Q: The target is a CheW-like domain-containing protein from Cyanophyceae.

Target sequence: MAPVTSAPESSTTQYISILLADGFRAMVPTAQLVETINVELGHIVQMPDLPPAVVGVCGWRGDVLWLVDLAYALRLPPLLAGDYGRSQCHVLRVTVNHQTFGILVAEVQHLIRGDRLELLPGPPGQIPPEVSALVAGQFRTASGETILSINLEALLDHLKSPG

Starting nanobody: QVQLQESGGGLVQPGGSLRLSCAASGLTFSDYLIGWFRQAPGKEREFVAMISWRLGATDYADSVKGRFTISRDNGKNTVYLQMDSLKPEDTAVYYCAAGDLKDNGLDDPSKVDSWGQGTQVTVSS

Predicted complex (target, then binder):
Amino acid sequence: MAPVTSAPESSTTQYISILLADGFRAMVPTAQLVETINVELGHIVQMPDLPPAVVGVCGWRGDVLWLVDLAYALRLPPLLAGDYGRSQCHVLRVTVNHQTFGILVAEVQHLIRGDRLELLPGPPGQIPPEVSALVAGQFRTASGETILSINLEALLDHLKSPG
Amino acid sequence: QVQLQESGGGLVQPGGSLRLSCAASGLTFSDYLIGWFRQAPGKEREFVAMISWRLGATDYADSVKGRFTISRDNGKNTVYLQMDSLKPEDTAVYYCAAGDLKDNGLDDPSKVDSWGQGTQVTVSS
Repeated sequence: MAPVTSAPESSTTQYISILLADGFRAMVPTAQLVETINVELGHIVQMPDLPPAVVGVCGWRGDVLWLVDLAYALRLPPLLAGDYGRSQCHVLRVTVNHQTFGILVAEVQHLIRGDRLELLPGPPGQIPPEVSALVAGQFRTASGETILSINLEALLDHLKSPG
Repeated sequence: QVQLQESGGGLVQPGGSLRLSCAASGLTFSDYLIGWFRQAPGKEREFVAMISWRLGATDYADSVKGRFTISRDNGKNTVYLQMDSLKPEDTAVYYCAAGDLKDNGLDDPSKVDSWGQGTQVTVSS
């Protein structure tokens, strides 16, 4: 009998990298993403009493879609505060606990394999402790860049959730 | 059962531009990667570019970064490859390809589920 020891199985989780305002990079698991869409800024309806990170709502395929400024939630410069002359924004539609909402991002970038990520020790560098729960981890990519994995469950809890 | 039909190939001078299209049918609402490979005479098919159908994330071979742009049209089931600053080395048959996102790319021809018929691109000096 020849014992066959294969290498320990690497993580098969896939992520999509995104660009937030000010060059800050993050990633979310593809398993929680429904699609990416573009939303006309003029179609976003602001409403009173929404959580501060919610920029508004829009209609999408007959439903109401909440639109979240992830950069704002992370205490980074808000995505829409930068005036780049655009009429549209990129939105990730995500589903968490059977709730679907939209996350505004500056750019959708690349697929990232979880087995190519190196966990960095310590708290995320530029993220204040009061919102550190929104970050699942800080990692180094194969290209040497630092990237934050977003905790979408915590983000949903940060927003009003029909628990 | 994804079916792919390329168009847009042709003859172009060095430094010129060409836009390839790949019409896809039979797509599900799940995790396809759609992309392009190319094959020069006497060589193996090599990866050029890909885009996640559902998510829009892209990747490129190093040899084409900055010159080629892949995009998709949500409503037309079509993927485009804009090729700028073409060089004689870009001469090849270009194949549209589709594969499963769970395989983390189309970088290996053996992972391709569906191939198009191919379209010839010739960059003549």

A: All structures and binding effects here are model predictions, so experiments could show something different.

Q: Numbering sequentially along each chain, what does R54L in the nanobody's CDR2 do?

A: It is predicted to be harmful. In the starting design, our reference for now, R54 hydrogen-bonds to the backbone of target L33 and V34 and rests against E35. Leucine's side chain cannot donate hydrogen bonds, which may explain why the variant has no reliable binding pose.

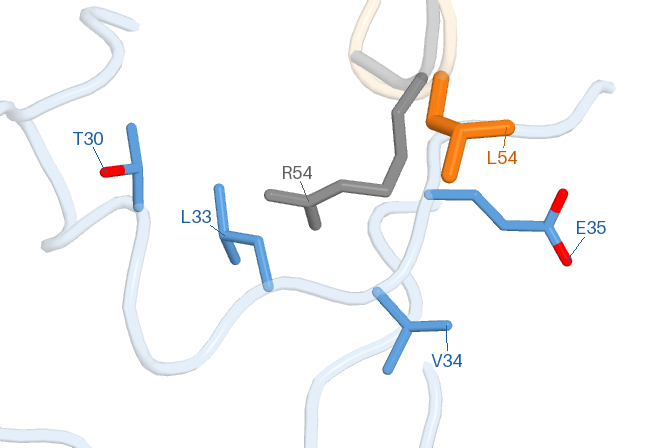
R54L near target T30, L33, V34 and E35, with the old side chain gray, the new one orange and target residues blue. Each close-up shows one of several predicted models, with close polar atoms joined by dashes; the text goes by what most predictions agree on, which may be fewer bonds.

Q: What about A57P with T58Q, also in CDR2?

A: Predicted binding is weaker, and the placement becomes uncertain. In the reference, A57 sits against target I16, H110 and L111, while T58 pairs backbone to backbone with target Q109. Proline could distort that pairing, but the two mutations' effects cannot be separated.

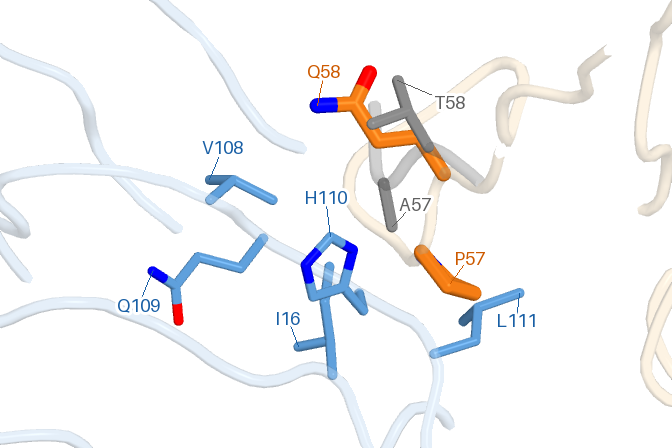
A57P and T58Q on the reference pose, beside target I16, Q109, H110 and L111.

Q: And L55S?

A: This mutation is predicted to destabilize the complex. L55 lies against target T30 and L33 and forms a backbone hydrogen bond with T36. Serine is probably too small and polar to cover that patch, and no clear pose emerges.

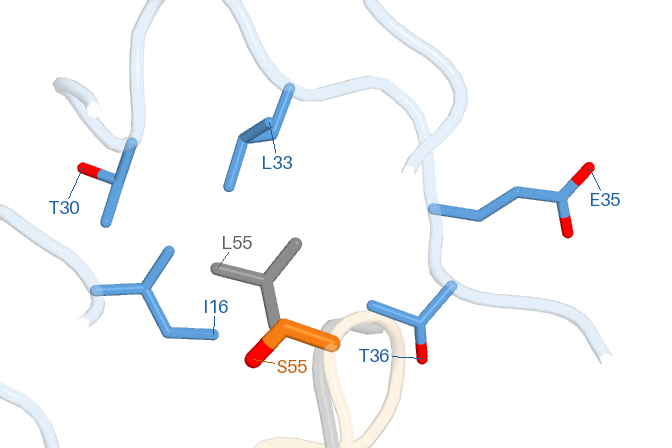
L55S on the reference pose, near target T30, L33 and T36.

Q: How does G56T in CDR2 fare with N104K in CDR3?

A: The pair is predicted to be harmful, leaving the binding mode unresolved. G56 only grazes target T36 and V108, while N104 hydrogen-bonds to target Q14 and leans on R113. Threonine might crowd the loop, or lysine might be repelled by R113.

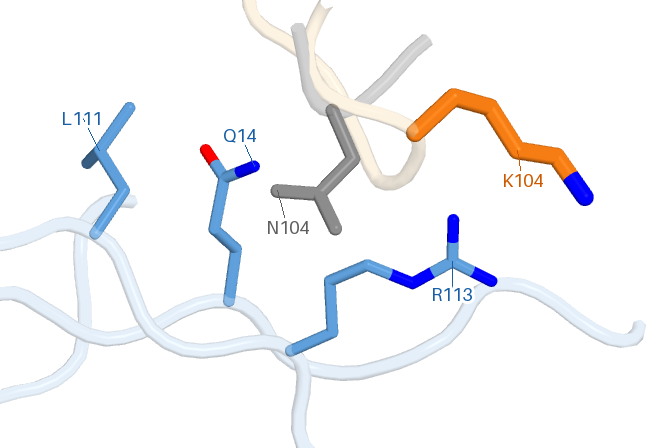
N104K beside target Q14, L111 and R113.

Q: What happens with L55F and A57S?

A: Together they are predicted to be harmless, with binding about the same. F55 keeps leucine's contacts and adds target I16 and E35, while S57 keeps I16 and H110 but loses L111. The binder's N104 picks up target T12, and its R54 loses the hydrogen bond to target L33. Gains and losses may cancel, and the reference stays.

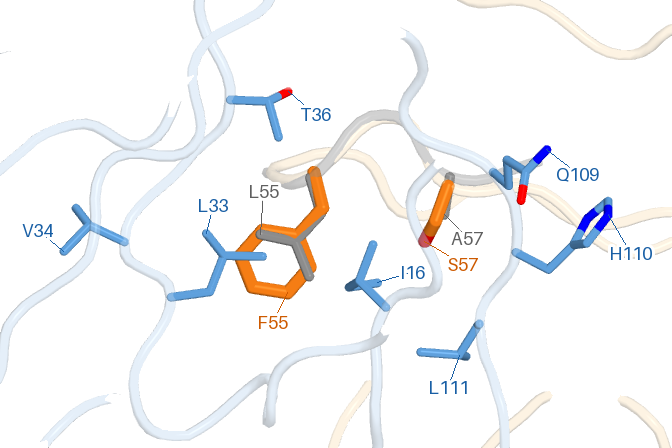
L55F and A57S among target I16, L33, T36, H110 and L111.

Q: What does R54I do?

A: Predicted binding weakens, with no dependable pose. Like leucine, isoleucine offers nothing to replace arginine's hydrogen bonds to the target backbone, and it lacks a charge to complement target E35.

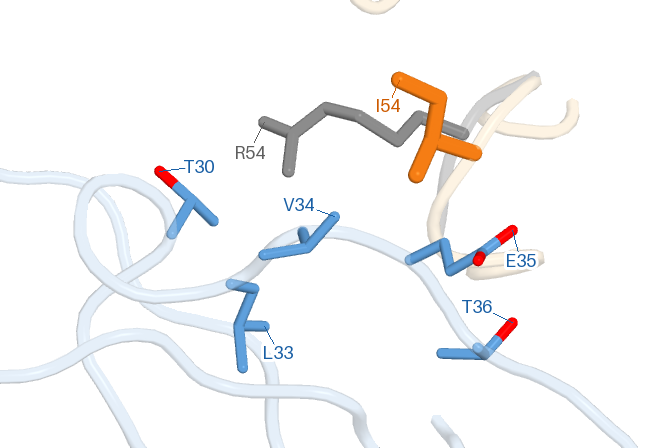
R54I on the reference pose, near target L33, V34 and E35.

Q: How about the binder's L33Q, in CDR1, with G56P?

A: They are predicted to destabilize the complex, and the nanobody cannot be placed with confidence. Both original residues meet the target only lightly, L33 at target L111 and G56 at target T36 and V108. Proline may force a different turn on CDR2, though neither variant that changes G56 isolates it.

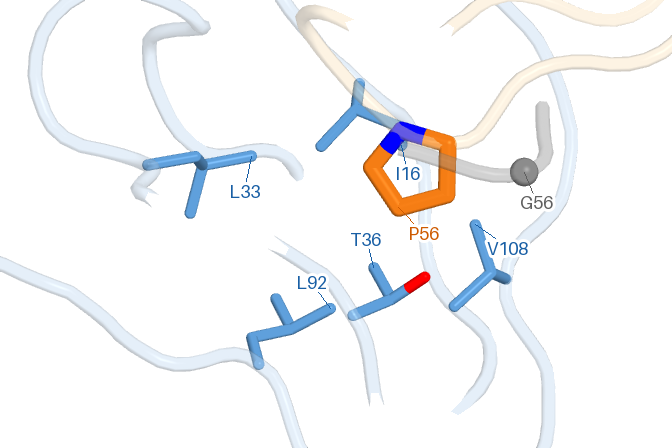
G56P on the reference pose, near target T36, L92 and V108.

Q: And T58D?

A: It is predicted to be helpful. T58 has backbone hydrogen bonds with target Q109 and H110. D58 pairs its backbone with both Q109 and L111 and hydrogen-bonds to H110, while the binder's D107 gains a salt bridge with target R113. The short carboxylate seems to suit the histidine while letting the backbones pair more fully. This variant becomes the reference.

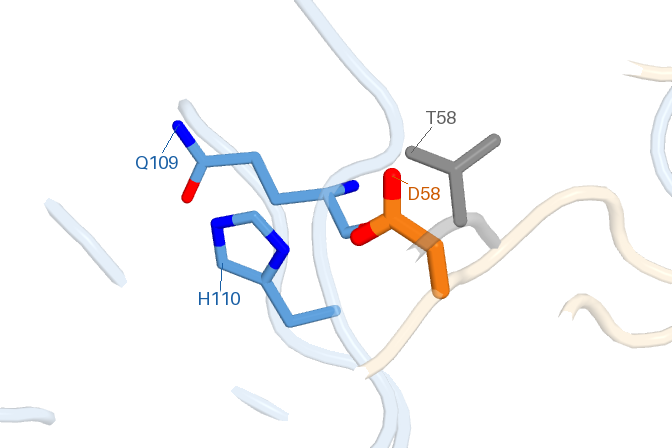
T58D beside target Q109 and H110.

Q: What does D58Y do at the same position?

A: Predicted binding is essentially unchanged. Tyrosine keeps the backbone pairing with target Q109 and gives up the hydrogen bonds to L111 and H110, but lies against Q109 and H110. That packing may compensate, so a negative charge appears optional here. The reference keeps D58.

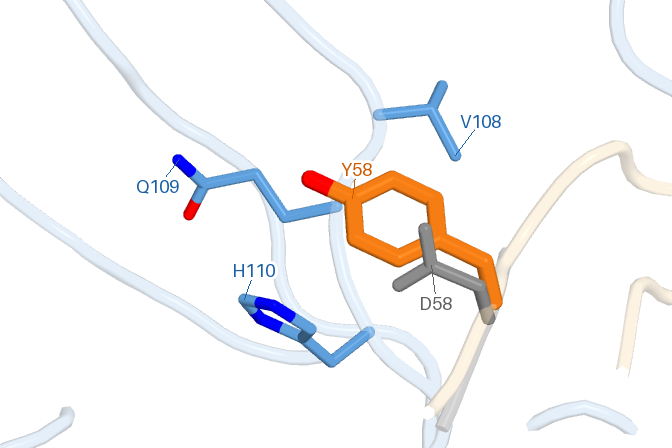
D58Y beside target V108, Q109 and H110.

Q: What about R54I in this reference?

A: It is predicted to be very harmful. Here R54 still hydrogen-bonds to the backbone of target L33 and V34, and it rests on V34. With isoleucine there is again no credible pose, suggesting that D58 cannot make up for the missing arginine.

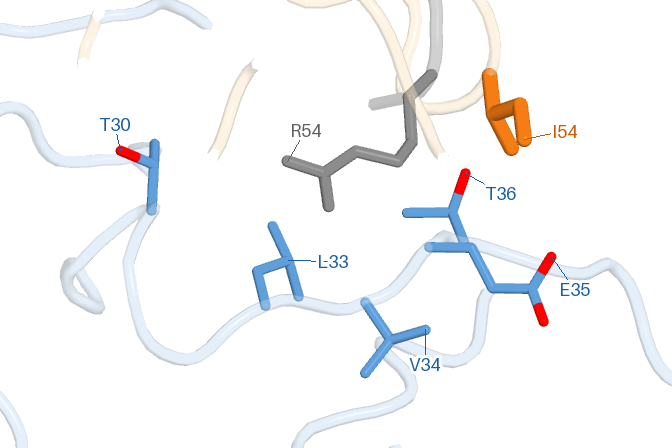
R54I near target L33, V34, E35 and T36.

Q: How do D103N and K111Y in CDR3 fare?

A: Predicted binding is weaker. Neither original residue has a lasting contact with the target. N103 has none either, and Y111 merely brushes target S10, so the contacts do not explain the decline.

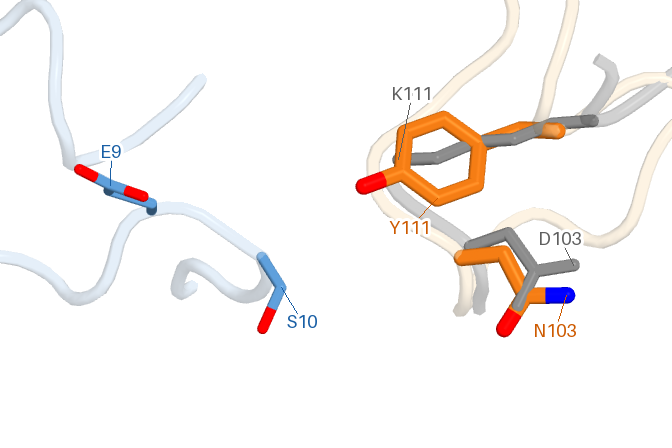
D103N and K111Y, with target E9 and S10.

Q: And D59P in CDR2?

A: It is predicted to destabilize the complex severely, leaving no trustworthy pose. D59 makes only slight contact with target L111, but it adjoins the binder's D58. Proline restricts the backbone and lacks an amide hydrogen, so it may disrupt the neighboring pairing with the target's strand.

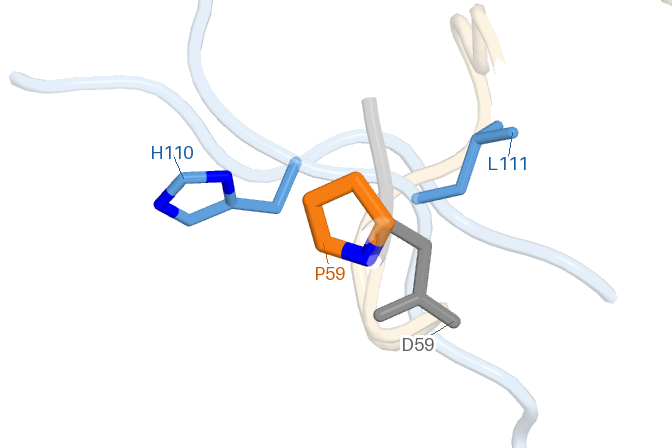
D59P on the reference pose, near target H110 and L111.

Q: What does L101I in CDR3 do?

A: The mutation is predicted to be harmful. L101 nestles against target Q14 and L111, whereas the isoleucine variant has no settled placement. The two are equally large and similarly hydrophobic, so branching closer to the backbone may be what spoils the fit.

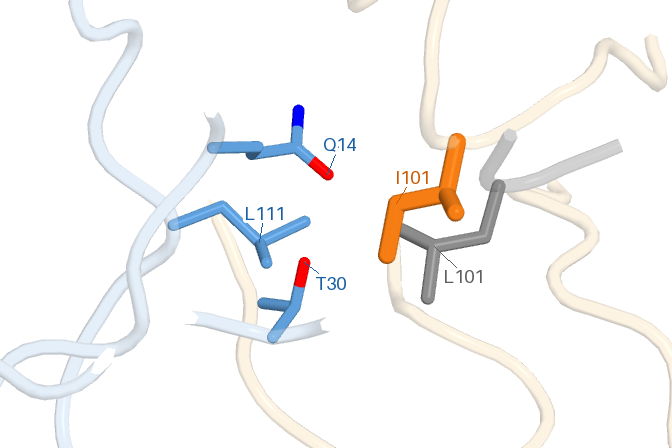
L101I near target Q14, T30 and L111.

Q: What about R54G with L55F?

A: Predicted binding is weaker, and the pose is uncertain. Glycine removes the side chain that bonds to the backbone of target L33 and V34. Phenylalanine replaces a leucine that now touches target I16, T30, L33, E35 and T36. Since L55F was tolerated alongside A57S, R54G is the likelier cause, though this variant cannot establish it.

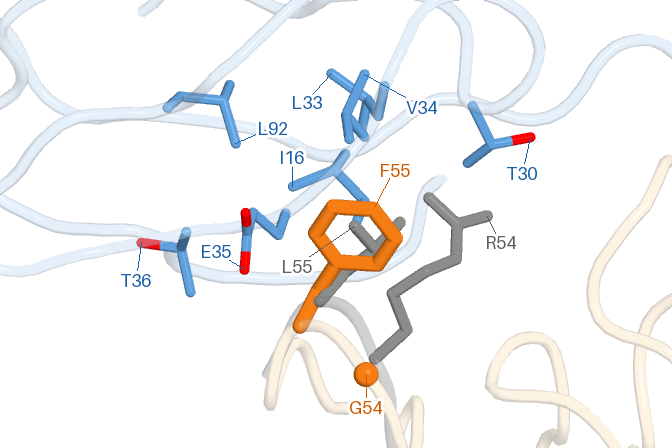
R54G and L55F among target I16, T30, L33, V34, E35 and T36.

Q: And L55Q with D59Y?

A: This combination is predicted to be strongly harmful, with no convincing pose. Glutamine puts a polar group where leucine covers target I16 and L33, echoing L55S. Tyrosine adds bulk where D59 just skims target L111, so either mutation could contribute.

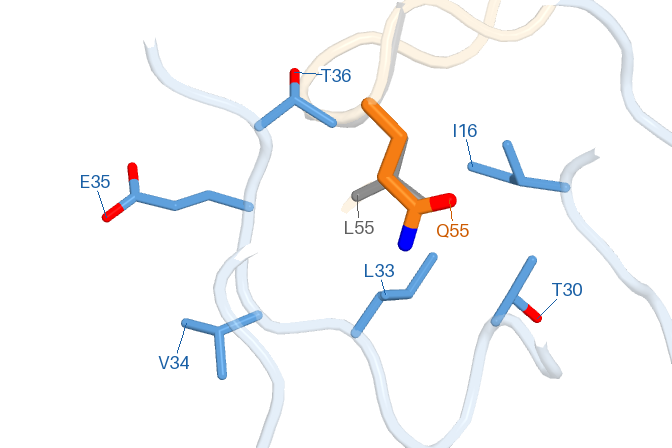
L55Q on the reference pose, near target I16, T30, L33 and T36.

Q: What does S52A in CDR2 do?

A: It is predicted to stabilize the complex. Serine hardly reaches target L111, but alanine packs against it, as the binder's M50 now does too. R54 gains backbone pairing with target T36, while L55 loses target I16 and L101 loses target L111. Dropping the hydroxyl plausibly gives L111 a more hydrophobic neighbor and lets the loop resettle. S52A joins T58D in the reference.

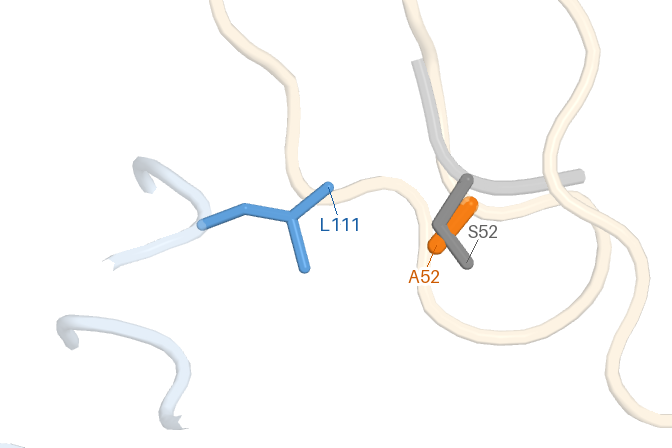
S52A beside target L111.

Q: How does D58E fare?

A: Predicted binding is much weaker. Glutamate keeps the backbone pairing with target Q109 but loses the hydrogen bonds to L111 and H110, without the packing tyrosine offered. The binder's L55 and L101 regain target I16 and L111, respectively, but its K111 comes close to the like-charged target R113. The extra methylene probably misplaces the carboxylate, so charge alone is not enough.

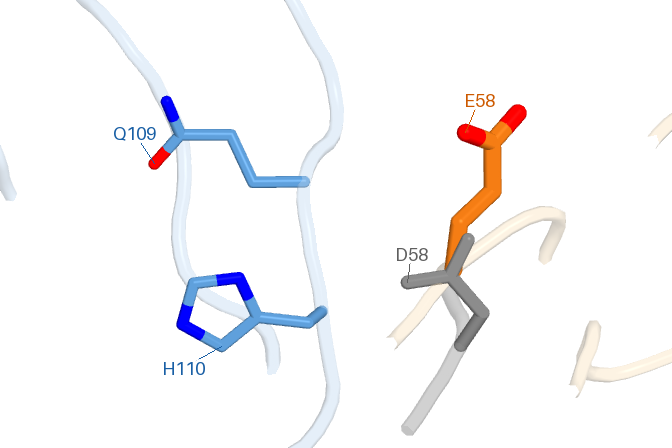
D58E beside target Q109 and H110.

Q: What about F29D in CDR1 with S110R in CDR3?

A: The pair is predicted to be helpful, and both enter the reference. Neither position contacts the target consistently, before or after, so the contacts leave the gain unexplained and neither mutation can be credited alone.

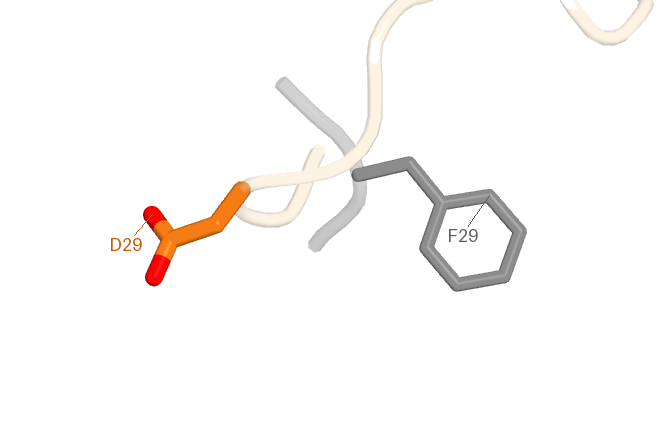
F29D, with no target residue close enough to be drawn.

Q: Which design is best overall?

A: The one carrying F29D, S52A, T58D and S110R. Its predicted binding is much stronger than the starting design's, although the modelled interface is only moderately confident.

Final sequence: QVQLQESGGGLVQPGGSLRLSCAASGLTDSDYLIGWFRQAPGKEREFVAMIAWRLGADDYADSVKGRFTISRDNGKNTVYLQMDSLKPEDTAVYYCAAGDLKDNGLDDPRKVDSWGQGTQVTVSS

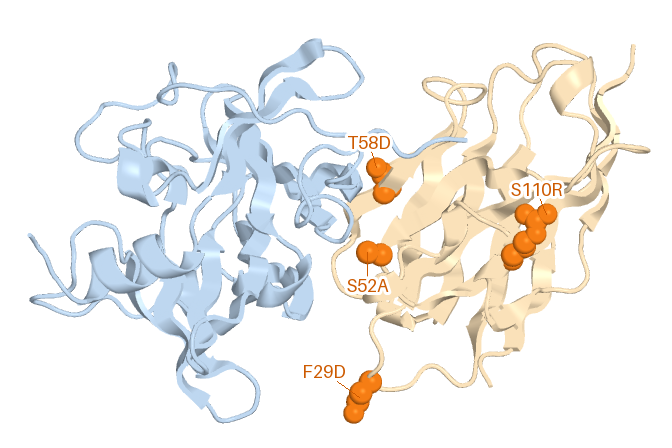
The final complex, with the target pale blue, the binder pale orange and side chains that differ from the start as orange spheres.

Q: What does this target want from a binder?

A: The predictions favor a CDR2 that pairs its backbone with the target's strands, through binder positions 54 and 55 at target T36 and position 58 at target Q109 and L111. They favor arginine at 54 beside target E35, and a large hydrophobic residue at 55 against target L33. Position 58 does best with a side chain that engages target H110, either aspartate by hydrogen bonding or tyrosine by packing. Target L111 suits nonpolar neighbors, here the binder's M50, A52 and A57.

In CDR3, the favored arrangement has L101 and N104 against target Q14, and the acidic D107 forming salt bridges with target R113 and R116.

The predictions argue against aliphatic replacements for the binder's R54, polar residues at 55, glutamate at 58, proline at 59 and isoleucine at 101. Changing G56, or placing proline at 57 or lysine at 104, also looks risky, though those mutations appear only in combinations.